Designing a minibinder for a Sphingomonas koreensis DUF4440 protein

The target is a DUF4440 domain-containing protein from Sphingomonas koreensis.

Target sequence: MLAFCLGALAAPASAGETPARAADKAAVEAVLARYKAAIESLDSKKTEGLFAADSQVVENGKREGSFANYLSHHLGPELAEFRSFKFSGYTLDVRVEGSLALANESYSFRVEPKTGEAIERQGVTTSVLKRVGNGWQILSMHSSSRKPRP

Starting binder: SEEELRAAFREFVERVGLDASGFDFDDLDPRDIYYALLRNAAEIRRKIAAASPERKRELARLLREVFRESRELEPDDDDLEDALYASILRALER

Modelled complex:
């Protein structure tokens, strides 16, 4: 016998992922996309607001302190030495766990320094983000890179 | 050695004309030196542009020593560091 329920019971098949979790995932993805775009534009000012004030950055086995410290002592000066920076083969996986999110990025990048030959590397990044009001900020970022494999 | 690296870097900083009081030479490893060169790259290039050929040759020898000692201590995977050193050395060899 056909049981056809209209109205109150019509949506059990769409219960796999809530709209709120999907929106949170998209918001986290947007923060990381803005950071990626800031790097590619060589404009460190576009990183404003993306990181928590108490953030921690680690790169290639070295603790960089807060993002503000990393920006002033490493990232900013390094971007100023580049003509271009391009990501490729970029993948991003985000898992939202309440007020925190875990992000894993995998990519290659090509740097053209203002002088000298282009450099190609393969990199990975793991980040933890925290909810701040209606948005998200990067709380912890750990990245590393190495020469590409043939 | 770390002692040789730090001594060579101190001499480079002094001879190129940077303010040495801004450095903690006793606590620098190869990455710290890379960051210091990176942060001061524009000033270093300005100082190089004003230097005599004899001064440039001396600075190049010191910077090659810094690079060699850095790679001996940390031989891995530093294409970006290599590029910065090469860029400054090219300016010195002009």
């Amino acid at each position: 016998m056909l049981a056809f329920c209209l109205g109150a019971l019509a949506a059990p098949a769409s219960a796999g992922e809530t709209p709120a979790r999907a929106a949170d995932k998209a918001a986290v993805e947007a923060v990381l996309a803005r950071y990626k775009a800031a790097i590619e534009s060589l404009d460190s000012k576009k990183t404003e607001g993306l990181f928590a004030a108490d953030s921690q950055v680690v790169e290639n086995g070295k603790r960089e302190g807060s993002f503000a410290n990393y920006l002033s002592h490493h990232l900013g000066p390094e971007l100023a030495e580049f003509r271009s920076f391009k990501f490729s083969g970029y993948t991003l996986d985000v898992r939202v766990e309440g007020s925190l999110a875990l992000a894993n990025e995998s990519y290659s990048f090509r740097v053209e320094p203002k002088t000298g030959e282009a450099i190609e590397r393969q990199g990975v990044t793991t980040s933890v983000l925290k909810r701040v009001g209606n948005g998200w900020q990067i709380l912890s970022m750990h990245s590393s890179s190495r020469k590409p494999r043939p | 050695s770390e002692e040789e690296l730090r001594a060579a870097f101190r001499e480079f900083v002094e001879r190129v004309g940077l303010d040495a009081s801004g450095f903690d030479f006793d606590d620098l490893d190869p990455r710290d030196i890379y960051y210091a060169l990176l942060r001061n790259a524009a000033e270093i290039r300005r100082k190089i542009a004003a230097a005599s050929p004899e001064r440039k040759r001396e600075l190049a020898r010191l910077l090659r020593e810094v690079f060699r000692e850095s790679r001996e201590l940390e031989p891995d995977d530093d294409d970006l560091e290599d590029a910065l050193y090469a860029s400054i050395l090219r300016a010195l060899e002009r």

All structures and outcomes here are computed predictions, and none has been checked by experiment.

Mutant 1. With D to E at position 79, the binder's predicted hold on the target is essentially unchanged. D79, early in the binder's fourth helix, rests against target I119 and forms salt bridges with R121 and K147. The longer glutamate keeps I119 and R121 but loses K147, which suggests that this bridge matters little. The starting design remains the baseline.

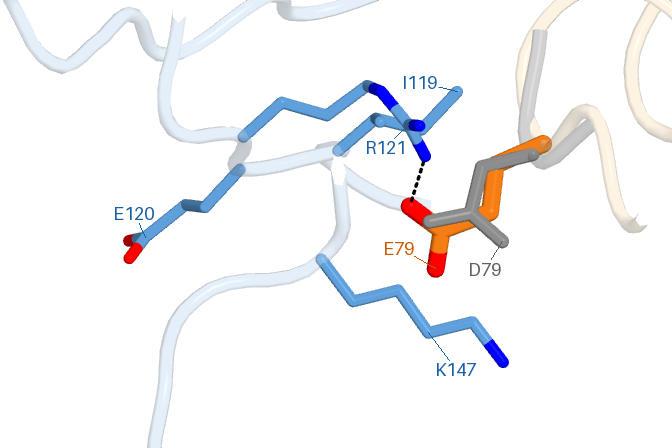
D to E at binder position 79 near target I119, R121 and K147, with the old side chain in gray, the new one in orange and target residues in blue. The close-ups each come from a single predicted structure, whose polar contacts are dashed; the text counts only contacts that most of the models share.

Mutant 2. Once L to F at position 80 and A to S at position 83 are made, the binder is predicted to grip more tightly than the baseline. Both sit in the fourth helix. L80 touches target F82 and I119, while phenylalanine also reaches E78, F109 and V111. S83 only grazes target P113, T115 and I119, and binder R39 picks up target P77. Fuller coverage of a mostly hydrophobic patch is a plausible explanation, though the two changes are not separated here. Both enter the baseline.

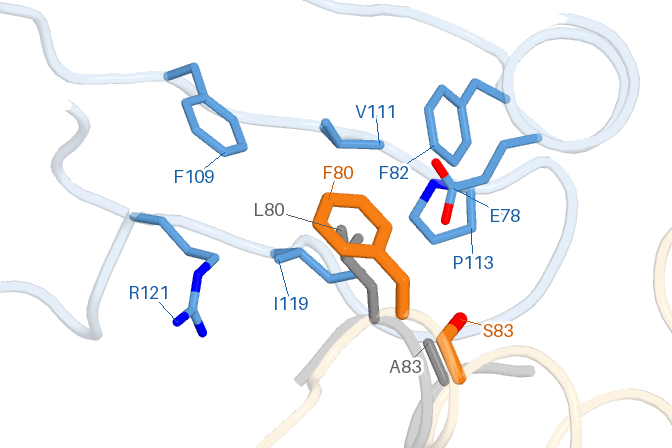
L to F at position 80 and A to S at position 83, with target F82, F109, V111, P113 and I119.

Mutant 3. For S to F at position 83 with S to N at position 87, predicted affinity is lower than the baseline's. F83 lies against target E81, F82, P113 and I119, and N87, a helical turn along, hydrogen bonds to T115. Elsewhere, binder R31 gains contact with target N60, but R39 loses target P77 and D77 loses its bridge to target K147. The bulky ring may nudge the binder out of position, although either change could be responsible. Neither is kept.

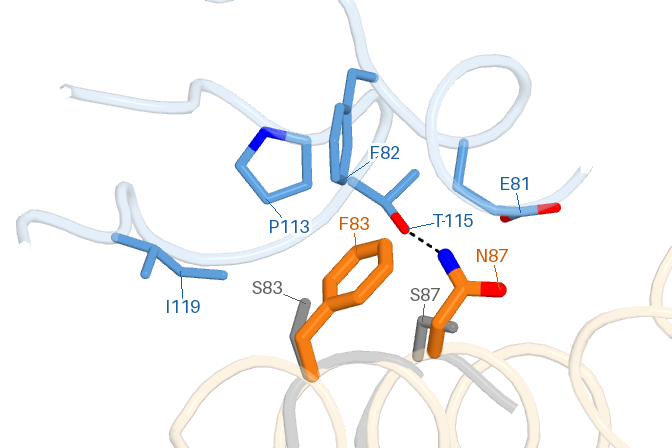
S to F at position 83 and S to N at position 87, with target E81, F82, P113, T115 and I119.

Mutant 4. Changing D to P at position 79 yields a binder expected to grip more firmly than the baseline. Proline gives up the salt bridge to target R121 and instead nestles against that residue and I119, while binder D77 loses contact with target K147. Proline is often comfortable in the first turn of a helix, so it may steady this end while offering a nonpolar surface. P79 joins the baseline.

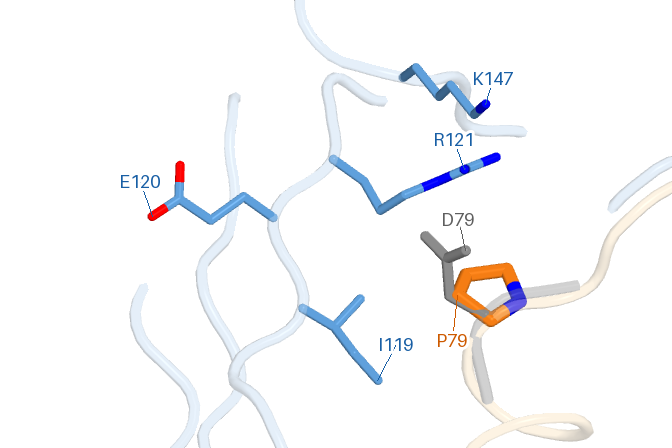
D to P at position 79, with target I119, R121 and K147.

Mutant 5. The baseline with E to R at position 81 is predicted to be a stronger binder. Neither side chain at this fourth-helix position makes a lasting contact with the target, so the contacts do not explain the gain. One possibility is that reversing a charge in an acidic stretch of the binder eases repulsion, internally or with the target's glutamates. R81 is carried forward.

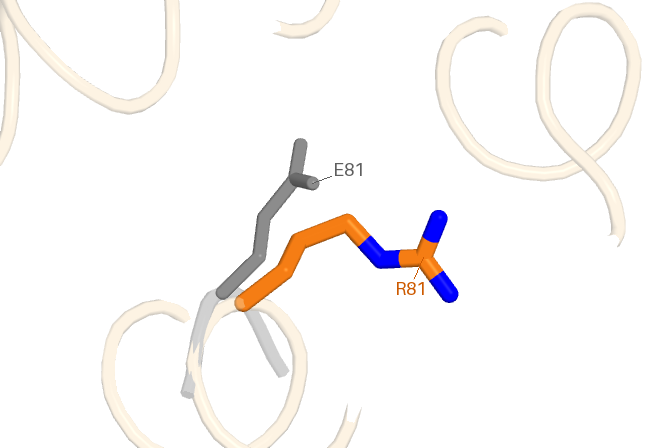
E to R at binder position 81, with no target residue close enough to be drawn.

Mutant 6. With L to F at position 38 and R to E at position 39, the predicted hold is far weaker. In the baseline, these second-helix residues lie along a target helix, L38 against H74, P77 and E78, and R39 against H73 and P77. The mutant cannot be placed on the target with confidence, so its contacts are unknown. Crowding by the ring or an unwelcome negative charge could be at fault. The baseline stands.

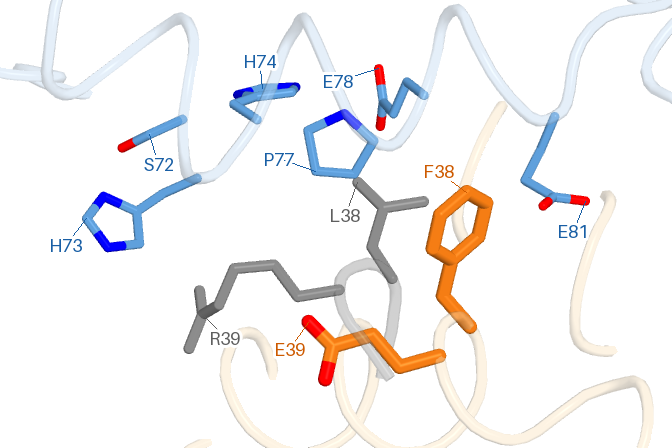
L to F at position 38 and R to E at position 39, with target H73, H74, P77 and E78.

Mutant 7. Once R to Q at position 31 is made, the binder should grip about as tightly as the baseline, by prediction. Arginine and glutamine both lean on target K62 from the second helix. The contact apparently needs no positive charge, which makes sense beside a lysine. R31 stays.

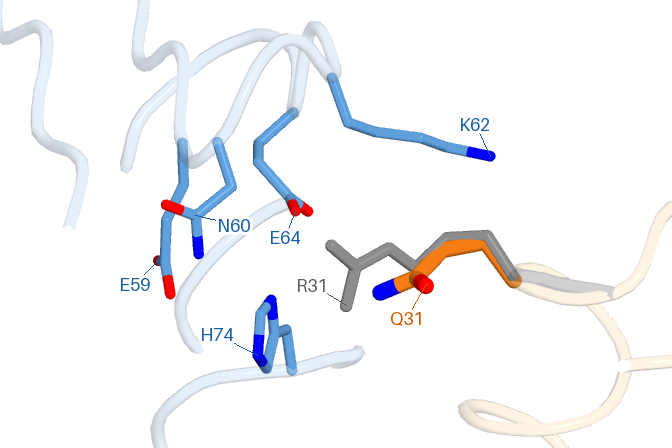
R to Q at position 31, with target E59, N60, K62 and E64.

Mutant 8. For L to A at position 38, computed affinity is much lower. Where leucine fits against target H74, P77 and E78, alanine merely brushes P77 and E81. The losses spread: binder Y35 drops its hydrogen bond to target E64, R90 drops its bond to target T115, and L84 leaves target E81. Leucine's nonpolar bulk seems to seat the whole interface, and it is retained.

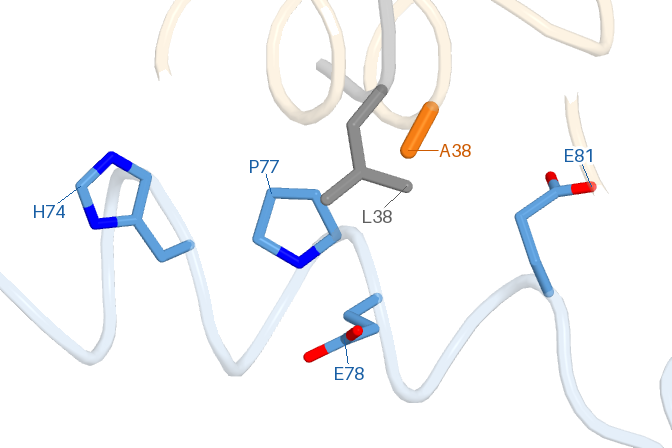
L to A at position 38, with target H74, P77, E78 and E81.

Mutant 9. Changing R to Q at position 39 gives a binder predicted to grip about as firmly as the baseline. Glutamine preserves the packing on target H73 and P77 and adds a hydrogen bond to the H73 backbone, while binder R31 comes close to the like-charged target K62. A long, neutral side chain appears sufficient at 39, but with no net gain, R39 stays.

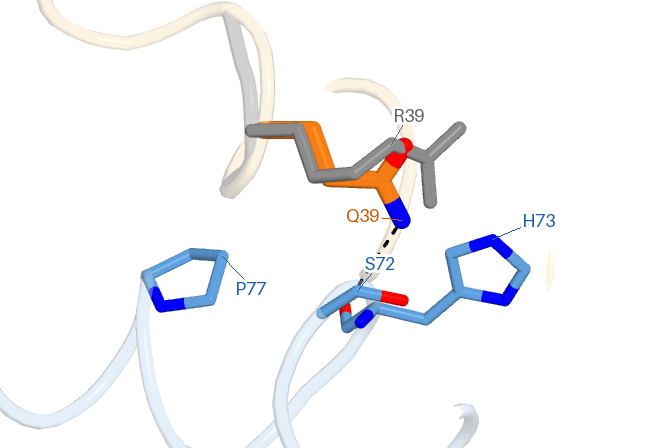
R to Q at position 39, with target S72, H73 and P77.

Mutant 10. The baseline with F to H at position 80 is predicted to be a far weaker binder. Histidine still touches target F82, V111 and I119 and meets E78, but misses F109. Binder D78 ends up near the like-charged target E59 and E78, and the links from binder D77 to target R121 and from R90 to target T115 disappear. A smaller, polar ring probably suits this greasy patch poorly. F80 is kept.

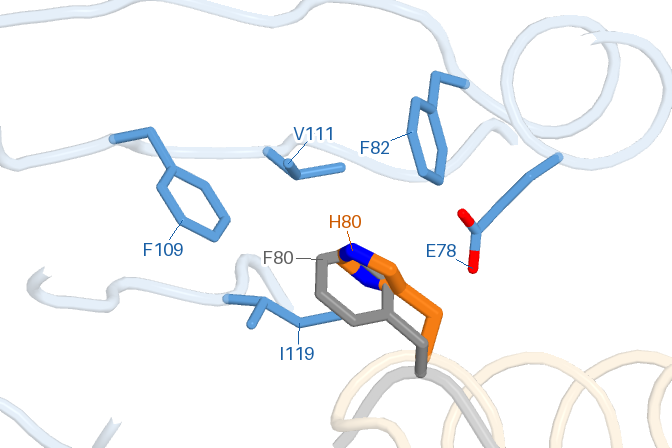
F to H at position 80, with target E78, F82, F109, V111 and I119.

Mutant 11. With Y to R at position 34, the modelled hold on the target is much weaker. Y34, in the second helix, hydrogen bonds to target E78. Arginine might seem a natural partner for glutamate, yet it finds no stable contact. Binder Y35 gains target K62, but L84 loses target E81 and S87 loses its bond to target T115. The site likely depends on how tyrosine's rigid ring positions its hydroxyl. Y34 remains.

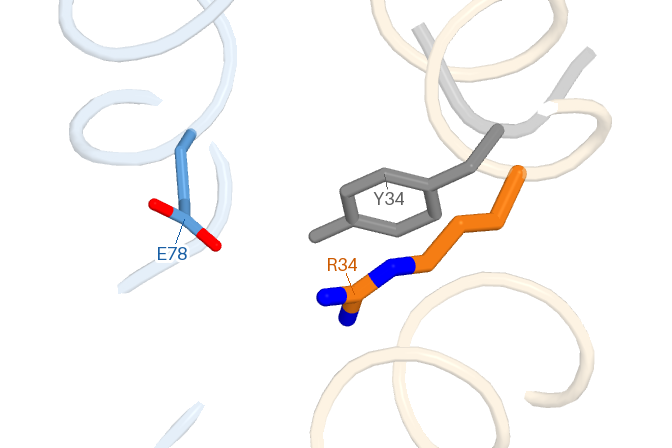
Y to R at position 34, with target E78.

Mutant 12. Once Y to F at position 34 and F to L at position 80 are made, the binder is predicted to grip far more loosely. F34 lacks the hydroxyl that bonds to target E78, and L80 touches only target E78 and F82, abandoning F109, V111 and I119. Binder R31 and L38 find new contacts, but Y35, P79 and L84 each lose one. Both changes remove plausible anchors, so their shares of the loss are unclear. Neither is adopted.

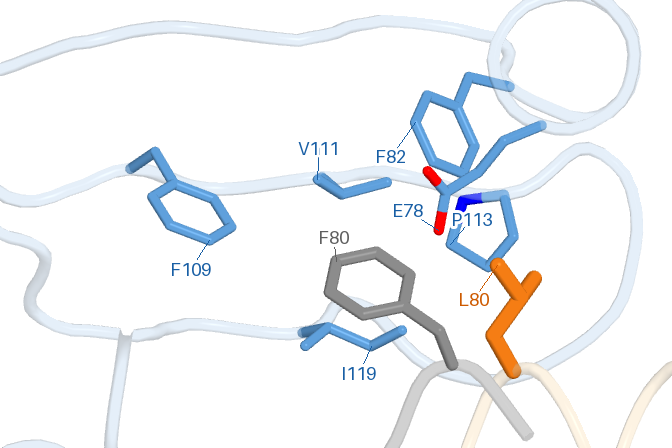
F to L at position 80, with target E78, F82, F109, V111 and I119.

Mutant 13. For S to H at position 83, predicted affinity falls below the baseline's. Histidine presses on target P113 and I119, which serine only skims, but binder L84 loses target E81 and S87 loses its hydrogen bond to target T115. Together with mutant 3, this suggests that a ring here holds the fourth helix away from its better contacts. S83 stays.

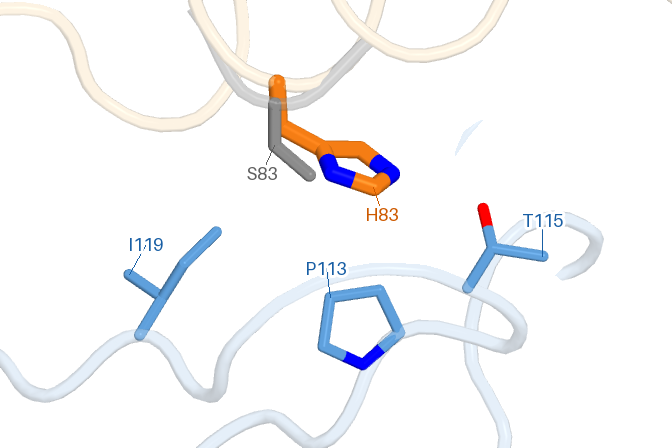
S to H at position 83, with target P113, T115 and I119.

Mutant 14. Pairing R to E at position 31 with E to H at position 74 yields a binder expected to grip much less firmly. E31 lies against target K62 without forming a salt bridge. Binder E74, in a loop, does bridge to K62, whereas its histidine replacement has no steady partner. Binder Y35 gains target K62, and L84 loses target E81. The missing bridge may be the cause, but neither change is tested alone. The baseline is unchanged.

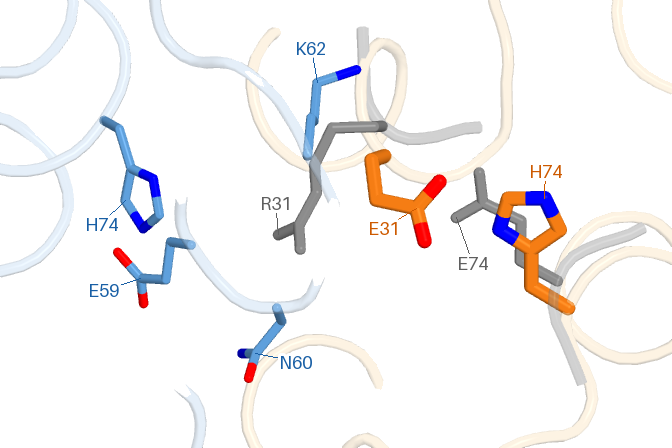
R to E at position 31 and E to H at position 74, with target E59, N60, K62 and H74.

Mutant 15. The baseline with F to M at position 80 is predicted to be about as effective a binder. Methionine covers target F82, F109, V111 and I119, as phenylalanine does, and also touches E78. Nonpolar reach therefore seems to matter more than aromaticity, since leucine and histidine both fall short of F109. F80 stays in the baseline.

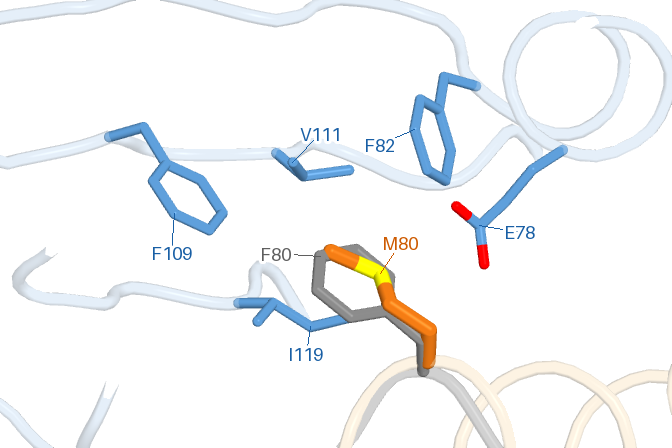
F to M at position 80, with target E78, F82, F109, V111 and I119.

Mutant 16. With Y to V at position 34 and R to Y at position 39, the predicted hold is far weaker. No reliable binding arrangement emerges, so there are no new contacts to compare. Valine cannot supply the hydrogen bond to target E78 and is a poor helix former, while tyrosine may fit awkwardly against target H73 and P77. Either could contribute, and neither is kept.

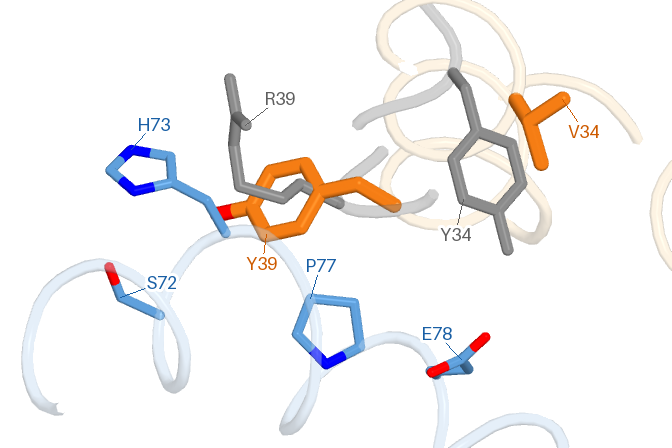
Y to V at position 34 and R to Y at position 39, with target H73, P77 and E78.

The best design overall is mutant 5, which carries D to P at position 79, L to F at position 80, E to R at position 81 and A to S at position 83. It is predicted to bind far better than the starting design, with a confidently modelled interface.

Final binder: SEEELRAAFREFVERVGLDASGFDFDDLDPRDIYYALLRNAAEIRRKIAAASPERKRELARLLREVFRESRELEPDDDPFRDSLYASILRALER

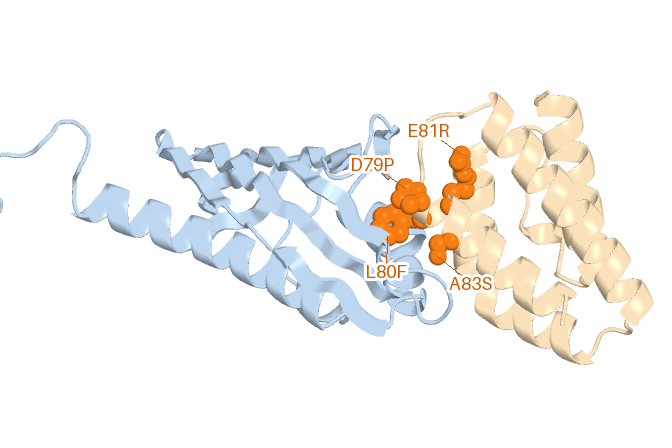
The final complex, with the target in pale blue, the binder in pale orange and the side chains that differ from the start as orange spheres.

The predictions favor a binder with two anchoring regions. In the fourth helix, position 80 needs a long-reaching nonpolar side chain, phenylalanine or methionine, to cover target F82, F109, V111 and I119. Proline at 79 suits target I119 and R121, a small residue is preferred at 83, and arginine at 81 helps without direct contact. In the second helix, the favored residues are leucine at 38, against target H74, P77 and E78, and tyrosine at 34, bonding to E78. Positions 31 and 39 each accept arginine or glutamine.

Around these anchors, binder Y35 bonds to target E64 and H74, L84 rests on target E81, and S87 and R90 bond to target T115. Salt bridges join binder R45, E74 and D77 to target E81, K62 and R121, respectively. None of these binder residues is changed alone, so their individual worth is uncertain.

The predictions argue against shrinking L38, replacing Y34, or putting a polar ring at 80 or a bulky one at 83. They also discourage trading away the binder's E74 bridge, though that evidence comes from a paired change.